# Minibinder design against a nucleoprotein/polynucleotide-associated enzyme from Gammaproteobacteria

Target sequence: MGKSLADQLLKAGLVDQKKVKDAQKAQRKQAKQQKQSKAGKAAQGSNDAQARIAQQRAEKAERDRQLNLQRQAAEKQKALQADIRQMLETHGTRPEGDIRFNFTETQTIDGKVTKKVKQVYVSKKDQDKLAAGVLTICRDRNRFVLVPAEVAEKLLARDASVVVFRAEKGSDQPEADDPYKDYVVPDDLMW

Starting minibinder: SEEREIMKLVRRAVRRLRAIRRRKGGKKPPTARDIRRVAREERKYWGGIKFRDFLRRLLRALQ

Modelled complex:
Amino acid sequence: MGKSLADQLLKAGLVDQKKVKDAQKAQRKQAKQQKQSKAGKAAQGSNDAQARIAQQRAEKAERDRQLNLQRQAAEKQKALQADIRQMLETHGTRPEGDIRFNFTETQTIDGKVTKKVKQVYVSKKDQDKLAAGVLTICRDRNRFVLVPAEVAEKLLARDASVVVFRAEKGSDQPEADDPYKDYVVPDDLMW
Amino acid sequence: SEEREIMKLVRRAVRRLRAIRRRKGGKKPPTARDIRRVAREERKYWGGIKFRDFLRRLLRALQ
């Protein structure tokens, strides 16, 4: 299997063995010189190789930077969730009572926004506070907790999805411009 | 759905207003004050609905 150029020429009888050896030696010397002379004079091939190495190093450095940013973001998010959990544990109370309180929770699942009717059972006192906006409902994993409105504002600043219900100010009172303020009940309406 | 649950409260409010009329012997309709009071009380069972919006639904249902 004389697959080298020197072996093929020897097989054909065109070159003696000494010339084949000299050609092989010259070929090795030329390859060695090419390797040794890359530092400043075989410029185009060396510049392309250095550019590829520099690009690979730049891509690795950028990948490492992105991984560090991901780790930092994950640590920040973990700390945020721990802070939220502590506020819910410290300031949240369990809904307790006989009064069914209905509300709509907005959920985002797979980028799709859905609204679902949810309920908690509360005391009359808490029902009034919820209607007045003094008390809010927050989600703690698979349960709801009652949270004072001032704490809920802090929770909103951290993660708005935690606060699932808060009454709008004045929603429990007639508007000043109530179109039904002077409504007269027709005699045939009710009955 | 949200609308269905709200309408359950509206129907309960209608029943309360009819009971008020019966206690008065059926001779006088509920006053606007009675209607607004019942609406204010019943809307508290549904978080987030404004008094005006609940009252509008109640008045429509009383027709």

Nothing here is measured in a lab: the structures are predicted, and each outcome rests on the prediction model's score for the interface.

## E2D/R56Y

This candidate is inferior by the score to the starting design, which remains the baseline. Binder Asp2, like Glu2, only grazes target Thr104 and Val117, while binder Tyr56 rests on target Tyr180 as Arg56 does. These contacts do not explain the decline.

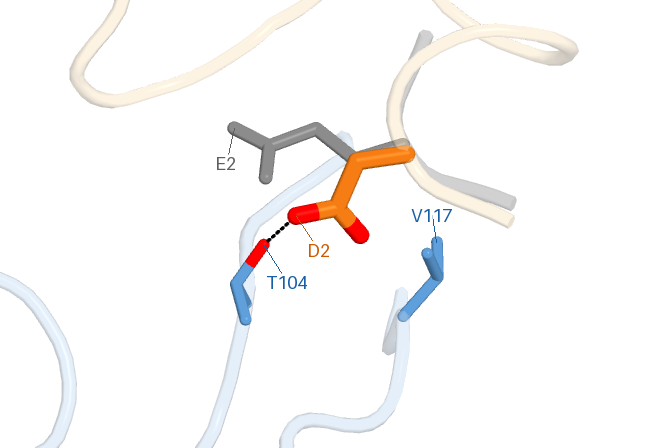
E2D near target Thr104 and Val117, with the old side chain gray, the new one orange and target residues blue. In every panel, a dashed line is a polar contact in that particular model; a bond that most other predictions lack is treated as absent in the text.

## K44L

By the score, K44L is far inferior. Binder Lys44 lies against target Gln127 and Ala131 and forms a salt bridge with Asp128, despite the like charge of nearby Lys124. Leucine cannot form that bridge, which may be why no reliable pose emerges.

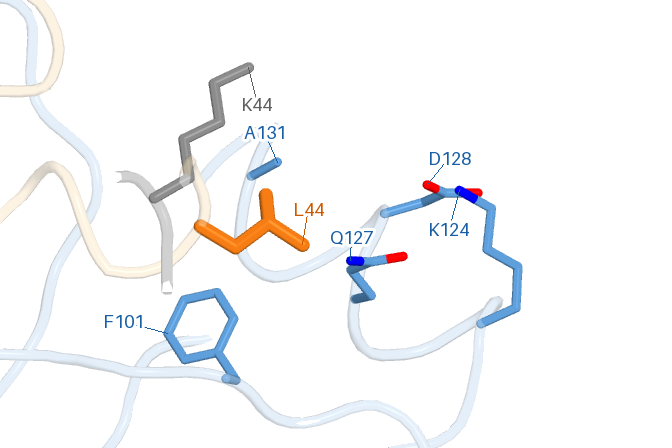
K44L with target Lys124, Gln127, Asp128 and Ala131.

## Y45V/L62F

The pair is far inferior by the score. Binder Val45 keeps the backbone hydrogen bond to target Asn102 but lacks tyrosine's packing on Ile99, and binder Phe62 gives up leucine's contact with target Trp191. The pose shifts: binder Glu2 gains a hydrogen bond to target Thr104, but contacts with target Phe103, Glu168 and Ser171 disappear. Either change could be responsible.

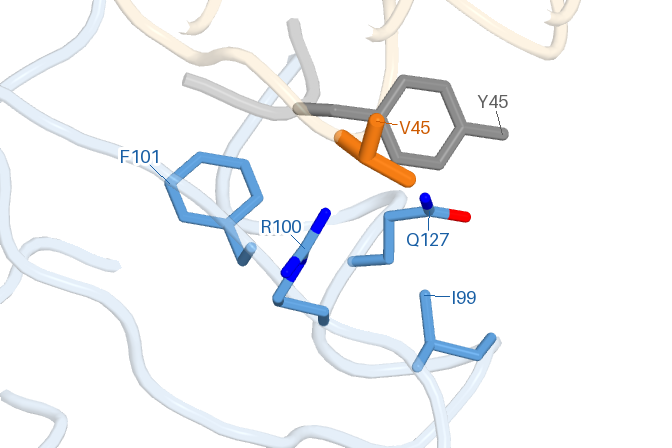
Y45V with target Ile99, Arg100, Phe101 and Gln127.

## L55A/L62A

The score rates this candidate far inferior, and its placement is uncertain. In the baseline, binder Leu55 and Leu62 cover target Tyr180 and Trp191, respectively. Alanine probably offers these rings too little hydrophobic surface, though the two changes cannot be separated.

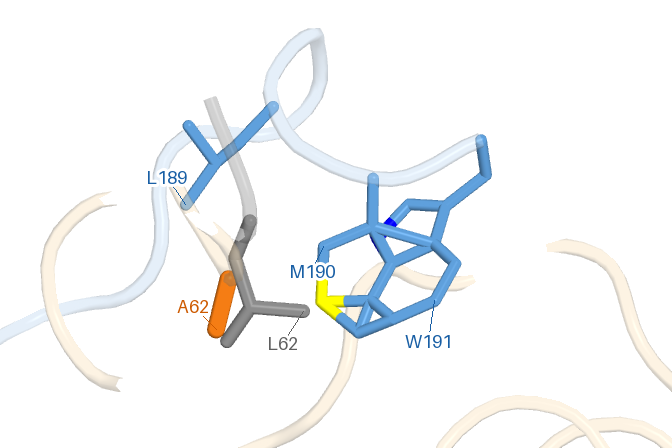
L62A laid onto the earlier pose, with target Leu189, Met190 and Trp191.

## R40G/R52D

The candidate is about level by the score. Binder Arg40 only brushes target Asp172, so glycine forfeits little. Binder Arg52 pairs with target Glu175 and leans on Pro179; its aspartate replacement instead meets Pro174 and hydrogen-bonds to the Glu175 backbone, close to the negative charges of Glu175 and Asp178. The original salt bridge appears dispensable.

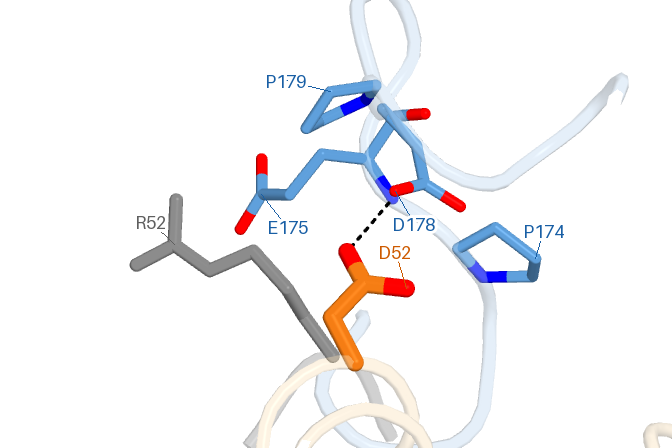
R52D with target Pro174, Glu175, Asp178 and Pro179.

## R18Q

The score is essentially unchanged. Binder Gln18 lies against target Trp191 just as Arg18 does, suggesting that this contact needs no positive charge.

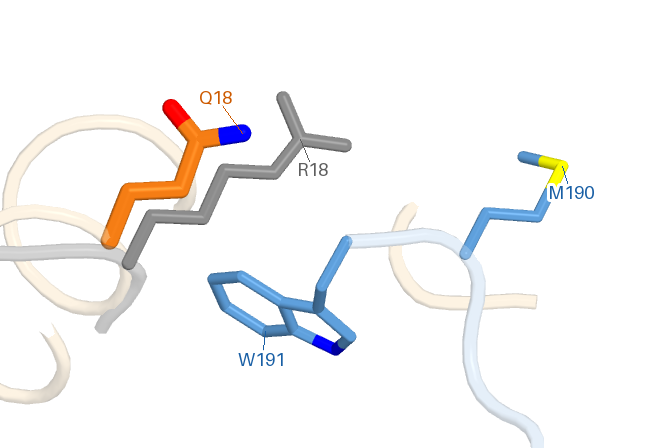
R18Q with target Met190 and Trp191.

## K44Q

Glutamine proves far inferior by the score. Binder Gln44 hydrogen-bonds to target Lys124 and retains contact with Gln127, but loses Ala131 and the Asp128 salt bridge. Since both a polar and a hydrophobic replacement fare badly, lysine's positive charge probably matters.

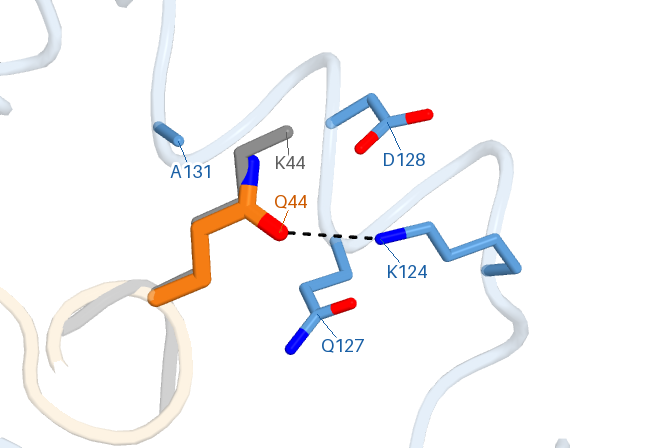
K44Q with target Lys124, Gln127, Asp128 and Ala131.

## G48L

This change is far inferior by the score and yields no dependable pose. Binder Gly48 sits in a loop, just reaching target Phe165, next to the Gly47 backbone that bonds to target Asn102. Leucine may crowd the site or disfavor a turn that glycine allows.

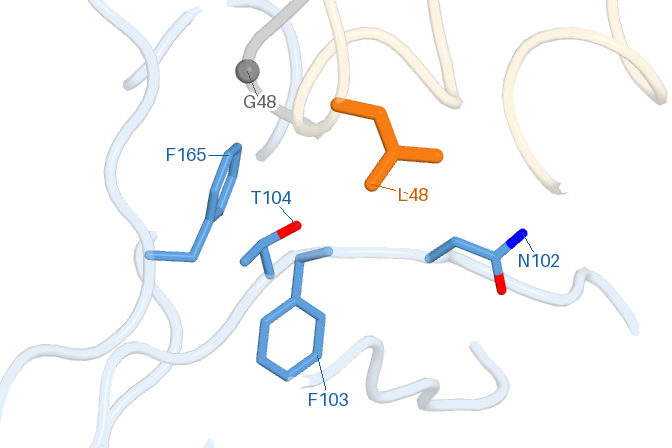
G48L laid onto the earlier pose, with target Asn102, Phe103, Thr104 and Phe165.

## Y45L/R52K

By the score, the pair is far inferior, with no convincing placement. The changes remove the binder's Tyr45 ring from target Ile99 and its Arg52 from target Glu175. Lysine preserves the charge, and even aspartate is tolerated there alongside R40G, so Leu45 is the likelier cause.

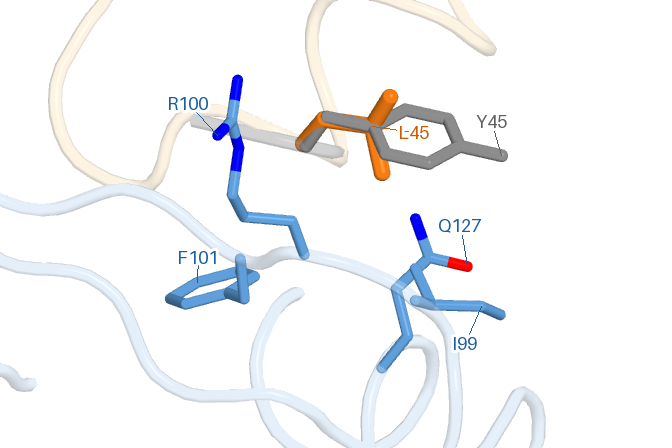
Y45L with target Ile99, Arg100, Phe101 and Gln127.

## R43Q/F51V

This candidate is comparable to the baseline by the score. Binder Gln43 loses arginine's hydrogen bond to the target's Ser171 backbone. Binder Val51 keeps its own backbone bond to Ser171 while its packing moves from target Gln173 and Pro174 to Asp172. This target loop seems to accept varied side chains.

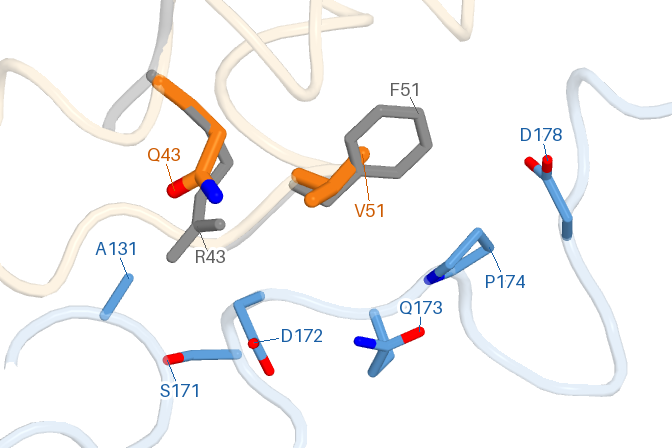
R43Q/F51V with target Ser171, Asp172, Gln173 and Pro174.

## R21F/Y45H

The pair is superior by the score and becomes the baseline. Binder Phe21 replaces arginine against target Trp191, a plausible aromatic match. Binder His45 preserves the backbone bond to target Asn102 without packing on Ile99, so that packing seems unnecessary.

Elsewhere, binder Glu5 gains a salt bridge with target Arg100, binder Arg18 bonds to the target's Met190 backbone, and binder Ile35 reaches target Trp191. Packing on target Lys181 and Phe103 is lost. Neither change can be credited alone.

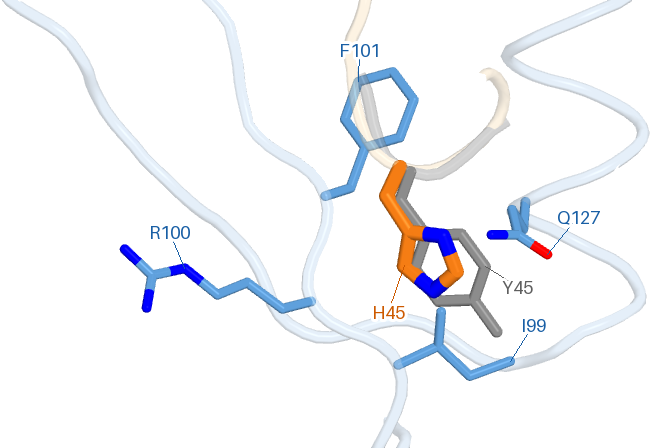
Y45H with target Ile99, Arg100, Phe101 and Gln127.

## L55F

The score puts L55F on a par with the new baseline. Binder Phe55 keeps leucine's contact with target Tyr180 and extends to Tyr183. The patch accommodates a larger hydrophobic group, with no evident benefit.

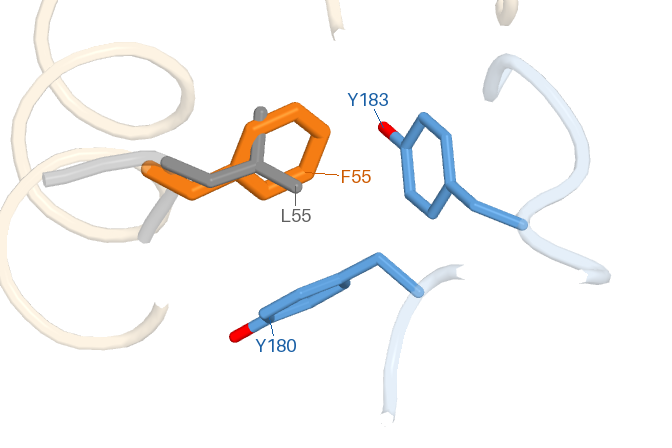
L55F with target Tyr180 and Tyr183.

## P30F

Phenylalanine here is inferior by the score. Binder Pro30 rests on target Trp191, whereas Phe30 meets Val185 and Met190. Binder Pro29 and Ile35 also lose Trp191, and binder Arg18 loses its Met190 bond. Despite new contacts with target Lys181, the bulkier residue seems to disrupt the cradle around the tryptophan.

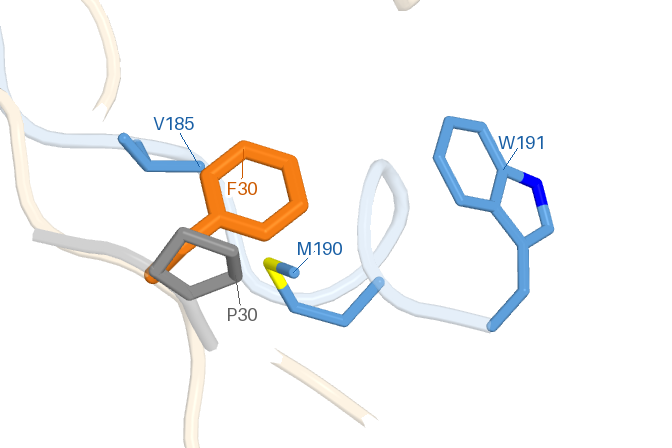
P30F with target Val185, Met190 and Trp191.

## F21I/K44V

The score finds this pair far inferior, and no trustworthy pose results. The binder loses both the Phe21 ring against target Trp191 and the Lys44 charge opposite target Asp128. Earlier replacements of Lys44 suggest that valine could account for this, leaving isoleucine's effect unknown.

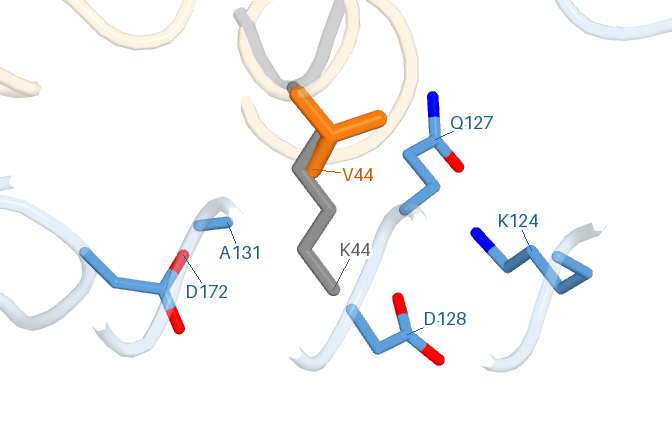
K44V laid onto the earlier pose, with target Lys124, Gln127, Asp128 and Ala131.

## W46F

W46F is superior by the score and joins R21F/Y45H in the baseline. Binder Phe46 contacts target Asn102 and Val117, as tryptophan does. Binder Arg40 picks up target Pro174, while binder Arg43 leaves target Asp172. The smaller ring may fit the strands better, though the contacts give no clear reason.

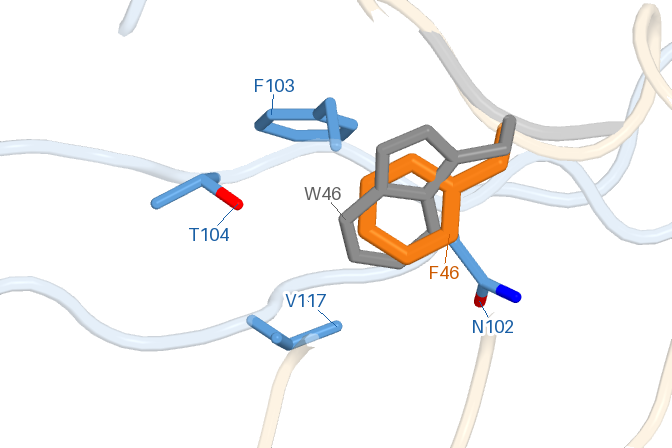
W46F with target Asn102, Phe103, Thr104 and Val117.

## R18H

The candidate roughly ties by the score and is not kept. Binder His18 preserves arginine's hydrogen bond to the target's Met190 backbone and adds packing on Trp191. The binder also gains contact with target Tyr183 but loses its Arg40 contact with Pro174 and its Lys50 salt bridge to Glu168. Again, arginine seems optional here.

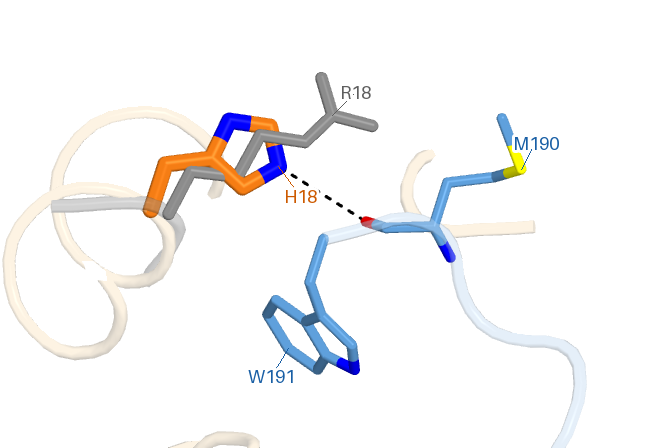
R18H with target Met190 and Trp191.

## E2A

The score shows no real difference, so the baseline stands. Binder Ala2, like glutamate, only skims target Thr104 and Val117. This tolerance hints that R56Y drives the decline in E2D/R56Y, although aspartate is never tested alone.

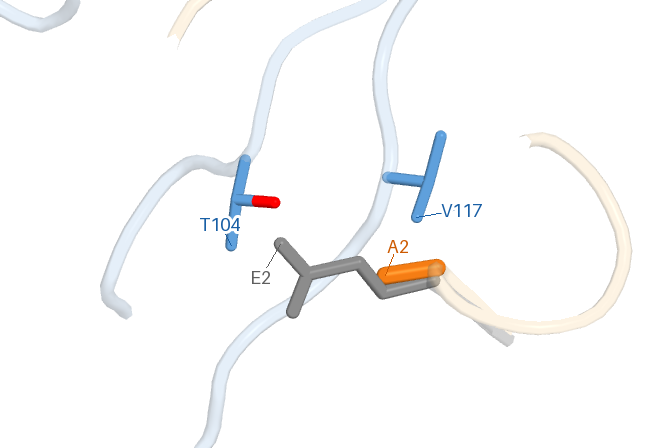
E2A with target Thr104 and Val117.

## What this target wants from a binder

The best design carries R21F/Y45H/W46F, is far superior to the start by the score, and has a confidently predicted interface.

Final sequence: SEEREIMKLVRRAVRRLRAIFRRKGGKKPPTARDIRRVAREERKHFGGIKFRDFLRRLLRALQ

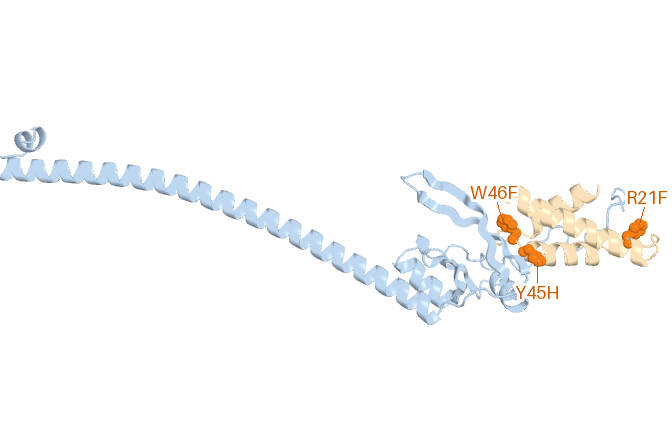
The final complex, with the target pale blue, the binder pale orange and the changed side chains as orange spheres.

The predictions favor a largely hydrophobic cradle for target Trp191, built from binder Leu17, Phe21, Pro29, Pro30, Ile35 and Leu62. Against target Tyr180, they accept leucine or phenylalanine at binder position 55, accompanied by Leu59.

Along the target's strands, they favor backbone hydrogen bonds from binder residues 45 and 47 to Asn102, phenylalanine over tryptophan at 46, and glycine at 48. A ring, histidine or tyrosine, appears preferable at 45, though every change there comes paired with another. Opposite target Asp128, they strongly favor binder Lys44.

The predictions argue against uncharged replacements at binder position 44, bulk at 30 or 48, and trimming both 55 and 62 to alanine. Binder positions 2, 18, 40, 43, 51 and 52 appear more forgiving.